The starting design is a nanobody modelled against a Barstar (barnase inhibitor) domain-containing protein from Hymenobacter.

Target: MALDVYWKNYQTASKLGSIEIDTPLENLLYDFGQQVGFPVDPYGSTRLYPTQWERLIVMADSSGFPTQQLRHIQAAIPADQPQGILILEGD

Starting nanobody: QVQLQESGGGLVQAGGSLRLSCAASGTIYRLSIMGWYRQAPGKERELVAGIIGDVITNYADSVKGRFTISRDNAKNTVYLQMNSLKPEDTAVYYCAVDGFTPRSALDSEYYWGQGTQVTVSS

This is the structural model for those sequences.
Amino acid sequence: MALDVYWKNYQTASKLGSIEIDTPLENLLYDFGQQVGFPVDPYGSTRLYPTQWERLIVMADSSGFPTQQLRHIQAAIPADQPQGILILEGD
Amino acid sequence: QVQLQESGGGLVQAGGSLRLSCAASGTIYRLSIMGWYRQAPGKERELVAGIIGDVITNYADSVKGRFTISRDNAKNTVYLQMNSLKPEDTAVYYCAVDGFTPRSALDSEYYWGQGTQVTVSS
């Protein structure tokens, strides 16, 4: 099972990457949802601002969750089109 | 399904103003991407102004400082205030909101209105 992460802006959409859905990720996203004030369901669809993705990385780092894939996804955000959102899609 | 209805277009002299409205019905996502696009005869449809959620705005360079996009979430309505209109702004203006399917975020599906004509006379 994978959580797919997409970038979407006013004209384009692209896939940024995927994260394996496991118990550590479920726990991280539950805690993150509590912090940002809306649920982040790894098996559903969630929309995030880029700054909320940055907050997720910070939370992951401080809780010991590996951040390599999260940072890889952040780096894939188009640098010349910063106004958009991330769309998280679970299967 | 989302349905969009534009209004507020018409004929106006250069230097004048118009306010376009786009009323949306149906389910709109939290953190939706909405915008105004325009298409002049023989040209590609172009983004004029966009709004993400209710705070992040974007404008084409040709309209910056003259056009303002805003949104009334309670009415599911987005607006385009167009000031200092120029003949080059003549086009059909379309409202759009991003569509969503659980399996196909890569499709740039947008729900589109039927368009409203804006004609700016010199």

Numbering runs sequentially along each chain, not by an antibody scheme. The binder's CDR1 lies along target R47 to Y49, CDR2 meets target Y10, Y49 and Q83, and CDR3 reaches target Y6 and K8. All structures and binding changes here are computed predictions, not measurements. Each mutant carries swaps in the binder and is compared with the incumbent, the best design so far.

In CDR1, R30 rests against target F38 and hydrogen-bonds to the target's R47 backbone, while G99 in CDR3 grazes target K8 and R47. How does R30L+G99L compare with the starting design? Its predicted affinity falls far short, and no reliable pose emerges. Leucine cannot make arginine's side-chain hydrogen bond and may crowd position 99, so either swap could be responsible.

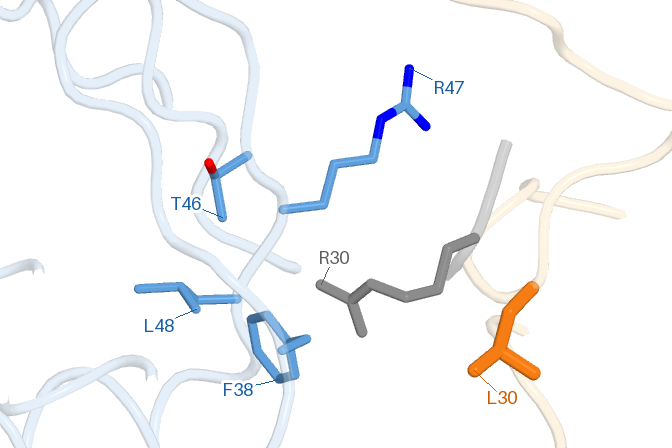
R30L near target F38, T46, R47 and L48, with the old side chain gray, the new one orange and the target blue. Each close-up shows one of several predicted models, with close polar atoms joined by dashes; a bond that most other predictions lack is treated as absent in the text.

Y110 in CDR3 hydrogen-bonds to the backbone of target N9 and Y10. True or false: Y110L weakens predicted binding. False; it is about the same. Leucine only brushes target Y10, suggesting those bonds are dispensable.

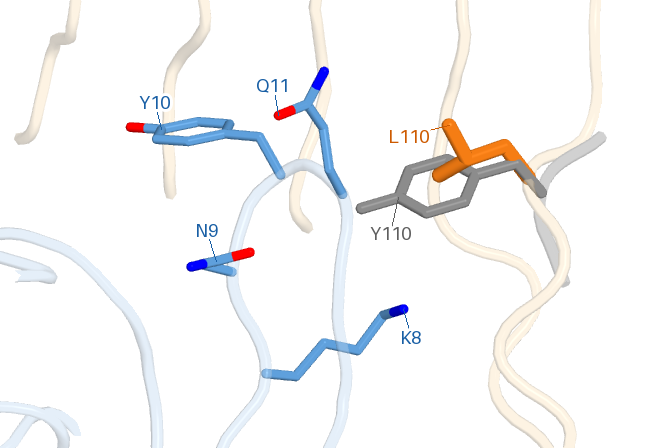
Y110L near target K8 to Q11.

Y29 in CDR1 leans on target R47. What does Y29S do? Predicted binding holds steady. Serine still reaches that arginine, so the ring seems unnecessary here.

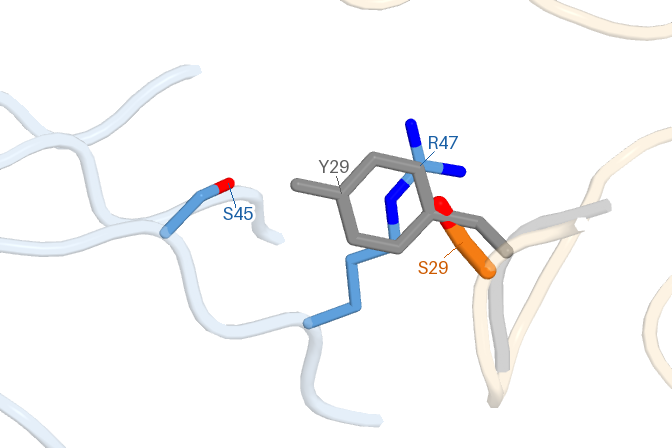
Y29S near target S45 and R47.

V55 in CDR2 touches target Y49, while D98 in CDR3 touches target K8 and forms a salt bridge with target R47. How does V55R+D98E compare? It is predicted to outperform the incumbent and replaces it. E98 keeps the bridge, and binder R55 and D54 both gain hydrogen bonds to target Y49. These may outweigh contacts lost around target N9 and Y10, though neither swap can be credited alone.

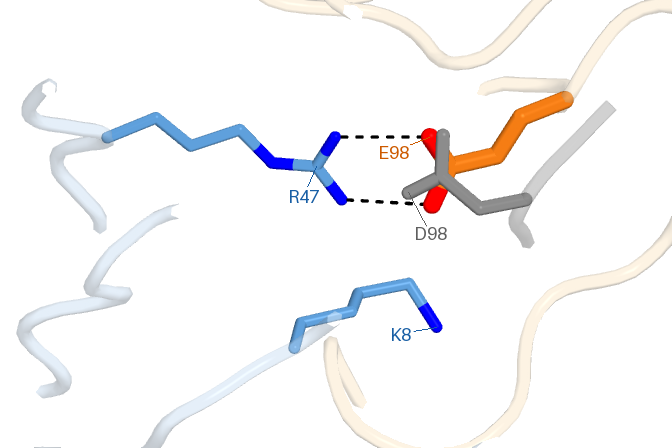
D98E near target K8 and R47.

Binder Y29 still meets target R47, and Y110 now only skims target Y10. True or false: Y29E+Y110K lowers predicted affinity. True. E29 stays against target R47, but K110 has no lasting contact. Binder E98 shifts its bridge from target R47 to K8, and binder D54 loses its bonds to target Y49. The added charges may disturb the polar network.

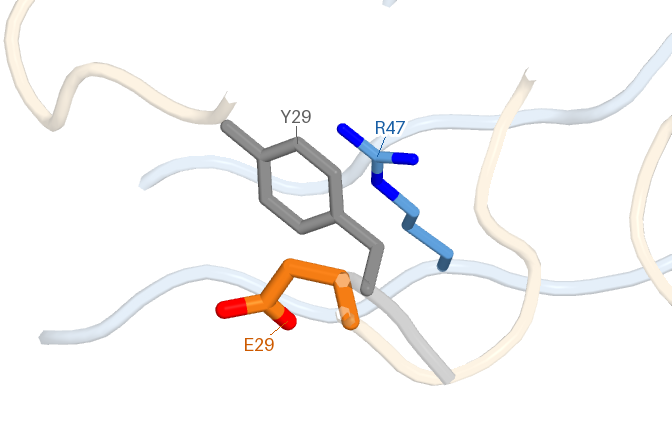
Y29E near target R47.

With Y29 on target R47 and R55 both touching and hydrogen-bonding to target Y49, what does Y29S+R55V do? It weakens predicted binding. Both new residues still reach their partners, but valine offers no side-chain hydrogen bond, and binder D54 loses its backbone bond to target Y49. Those losses may contribute.

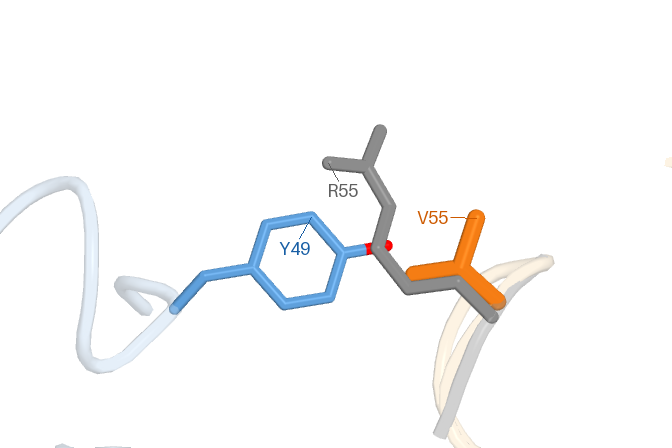
R55V near target Y49.

I52 in CDR2 nestles against target N9, Y10 and I85, and L106 in CDR3 against target Y6. How does I52Y+L106T compare? It is predicted to fall far below the incumbent, with no dependable placement. Tyrosine may be too bulky, or threonine too small and polar.

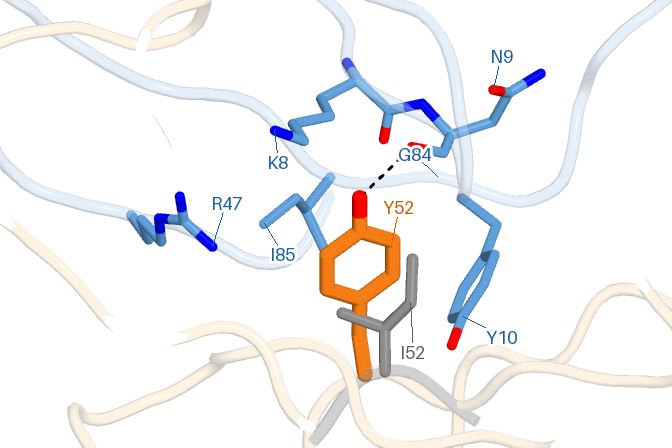
I52Y near target K8, N9, Y10, R47, G84 and I85.

Binder R30 holds target F38 and the R47 backbone, while G53 in CDR2 grazes target Y49. True or false: R30G+G53S reduces predicted affinity. True, and by a lot; the pose becomes uncertain. Losing arginine is again a suspect, though serine might also strain the CDR2 loop.

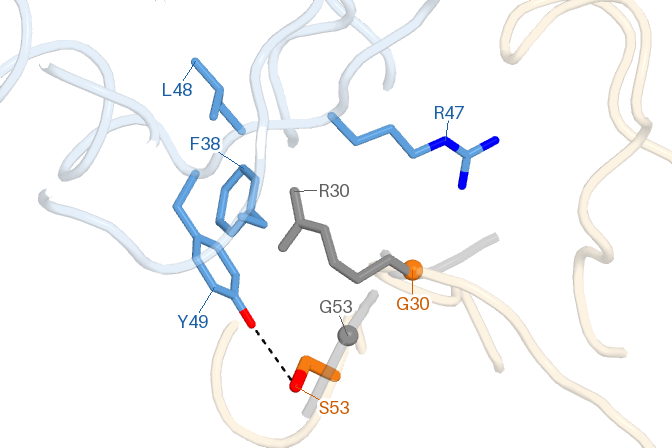
R30G+G53S near target F38, R47, L48 and Y49.

In CDR3, D107 has no lasting target contact and S108 just brushes target K8. What does D107R+S108F do? It strengthens predicted binding and becomes the incumbent. R107 hydrogen-bonds through its backbone to target K8, F108 spreads across target K8 and Y10 to A13, and binder E98 gains a bridge to target K8. The ring plausibly covers surface that serine left bare.

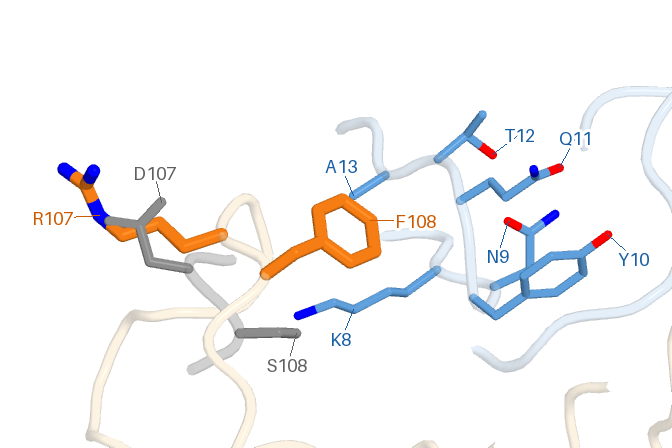
D107R+S108F near target K8 to A13.

Binder R55 now rests on target Y49 without a hydrogen bond. How does R55V alone compare? Its predicted affinity closely matches the incumbent's, so R55 stays. Valine keeps the contact, which appears to be enough in this setting.

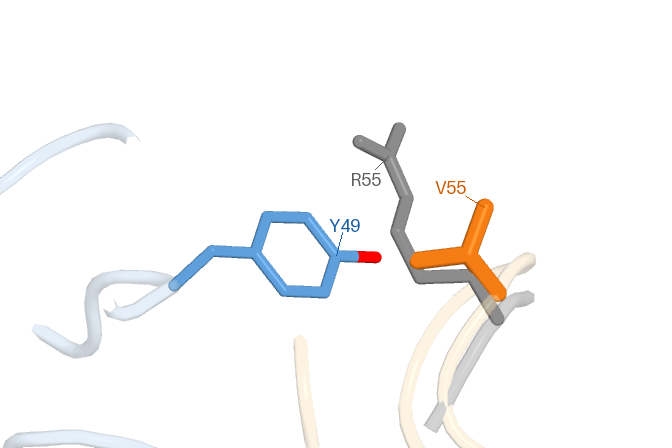
R55V near target Y49.

F100 in CDR3 touches target S45. True or false: F100V weakens predicted binding. False; it improves, and this mutant takes over. Valine meets target R47 instead. A smaller side chain may let the loop settle, though the contacts say little about why.

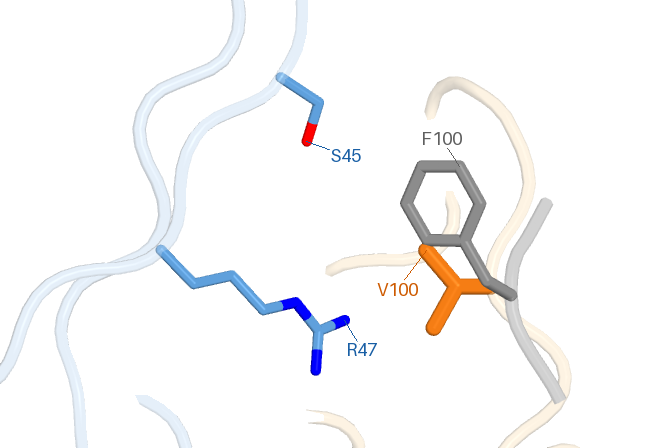
F100V near target S45 and R47.

Next to binder R30, which meets target F38 and R47, L31 sits among target R47, L48, Y49 and I85 and bonds to R47 through its backbone. What does R30T+L31V do? Predicted binding drops sharply, leaving no trustworthy pose. Both replacements are shorter and branch near the backbone, so they may not reach their partners.

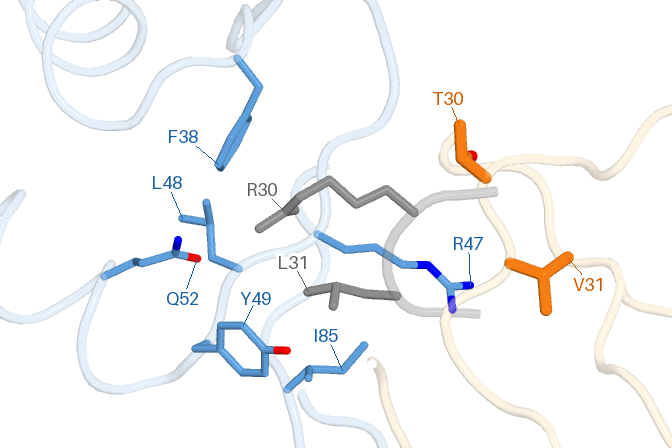
R30T+L31V, laid onto the earlier design's pose, near target F38, R47, L48, Y49, Q52 and I85.

How does L31F compare, changing only the leucine held by those four target residues? It falls far short in predicted affinity. Phenylalanine keeps target R47 and Y49 but loses L48 and I85, and binder R30 loses its backbone-directed hydrogen bond. The ring probably fits the hollow poorly and displaces its neighbor.

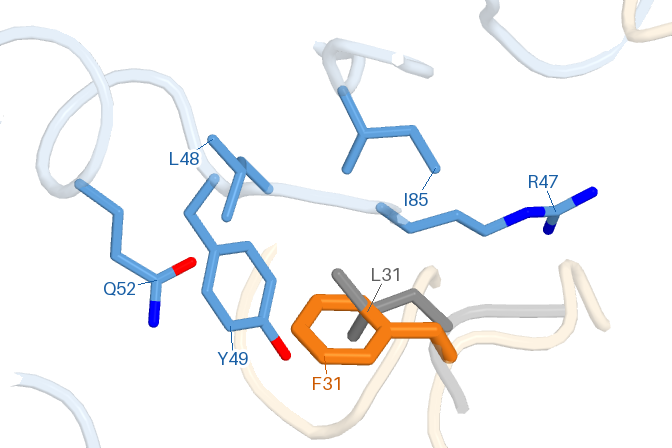
L31F near target R47, L48, Y49, Q52 and I85.

In CDR3, T101 makes no lasting contact, and S104 bonds through its backbone to target K8. True or false: T101M+S104G costs predicted affinity. False; it is about level, and the incumbent stays. M101 remains free, while G104 keeps the bond and adds one to target E89. Backbone bonds need no particular side chain, which may explain the tolerance.

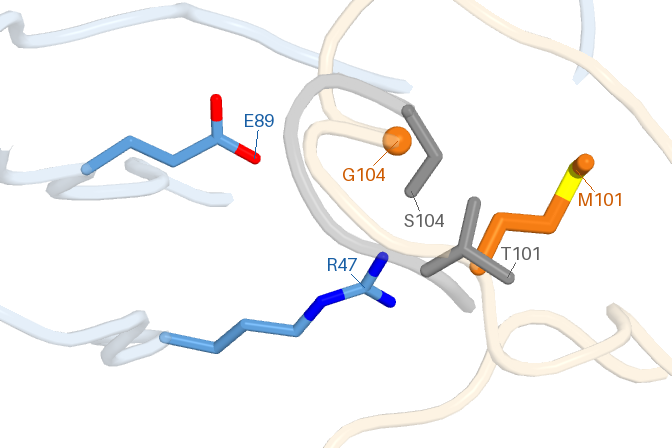
T101M+S104G near target R47 and E89.

G35, at the end of CDR1, makes no steady contact, while F108 covers target K8 and Y10 to A13. What does G35L+F108Y do? It strengthens predicted binding, giving a new incumbent. L35 reaches target Y10, and Y108 keeps most of the ring's contacts while hydrogen-bonding to the backbone of target N9 and T12. Both the added hydrophobic contact and the hydroxyl could help.

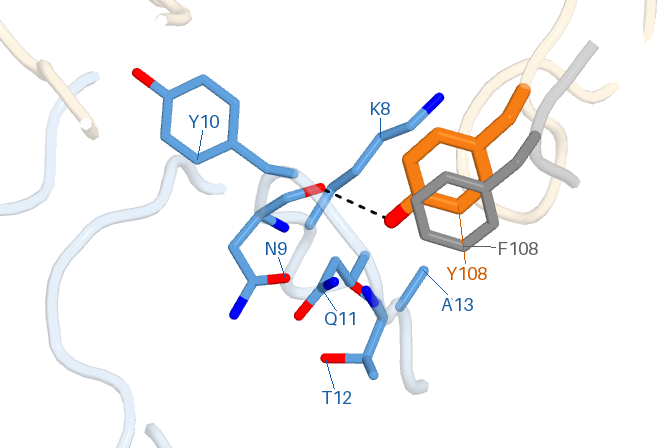
F108Y near target K8 to A13.

Binder R107 bonds to target K8 through its backbone. How does R107S compare? The two are predicted to bind about equally, and R107 is kept. Serine makes the same bond, so the positive charge seems to add little.

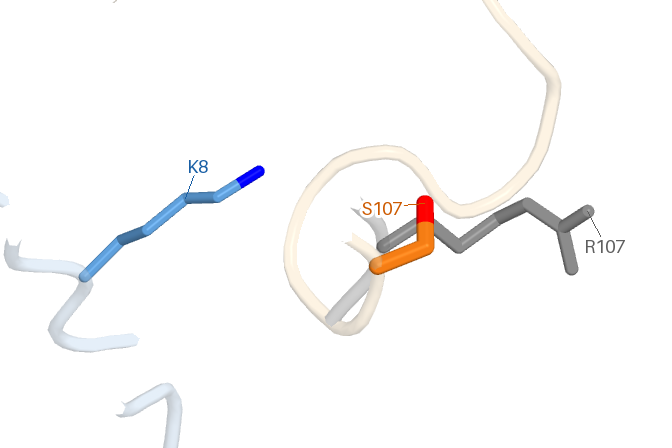
R107S near target K8.

S32 in CDR1 grazes target R47, while Y108 lies on target K8 and Y10 to T12, with two hydrogen bonds to the target backbone. True or false: S32G+Y108D lowers predicted affinity. True. G32 still grazes target R47, and D108 forms a salt bridge with target K8, but the ring's other contacts vanish and binder S104 and L106 lose contacts too. One charge pair probably cannot replace that broad coverage.

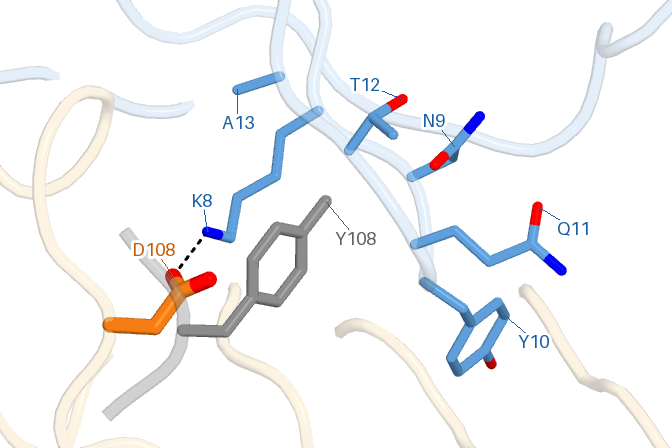
Y108D near target K8 to A13.

The best design overall carries G35L+V55R+D98E+F100V+D107R+S108Y. It is predicted to bind far better than the start, with a confidently modelled interface.

Final nanobody: QVQLQESGGGLVQAGGSLRLSCAASGTIYRLSIMLWYRQAPGKERELVAGIIGDRITNYADSVKGRFTISRDNAKNTVYLQMNSLKPEDTAVYYCAVEGVTPRSALRYEYYWGQGTQVTVSS

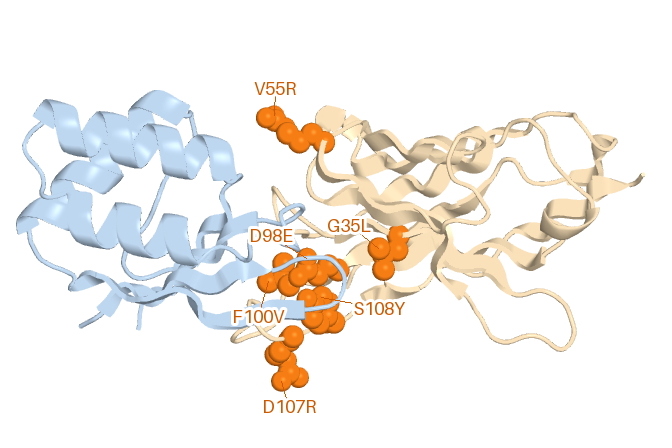
The final complex, with the target pale blue, the binder pale orange and side chains that differ from the start as orange spheres.

The predictions favor a binder that grips two neighboring patches. At target R47 to Y49 and I85, they favor leucine at binder position 31, where phenylalanine alone is very costly. Arginine at 30 also looks worth keeping for target F38 and the R47 backbone, although it was only ever replaced alongside another swap.

Along target K8 to T12, they favor an aromatic ring at binder position 108, with tyrosine adding hydrogen bonds, and aliphatic side chains at 33, 35 and 52 around target Y10. An acidic residue at 98 suits target K8 and R47, leucine at 106 covers target Y6, and valine is preferred to phenylalanine at 100.

Binder positions 29, 55, 101, 104, 107 and 110 tolerate some changes, though paired swaps involving 29, 55 and 110 lower predicted affinity. The predictions argue against resizing L31, giving up R30, combining a bulkier 52 with a smaller 106, or trading the ring at 108 for a single salt bridge.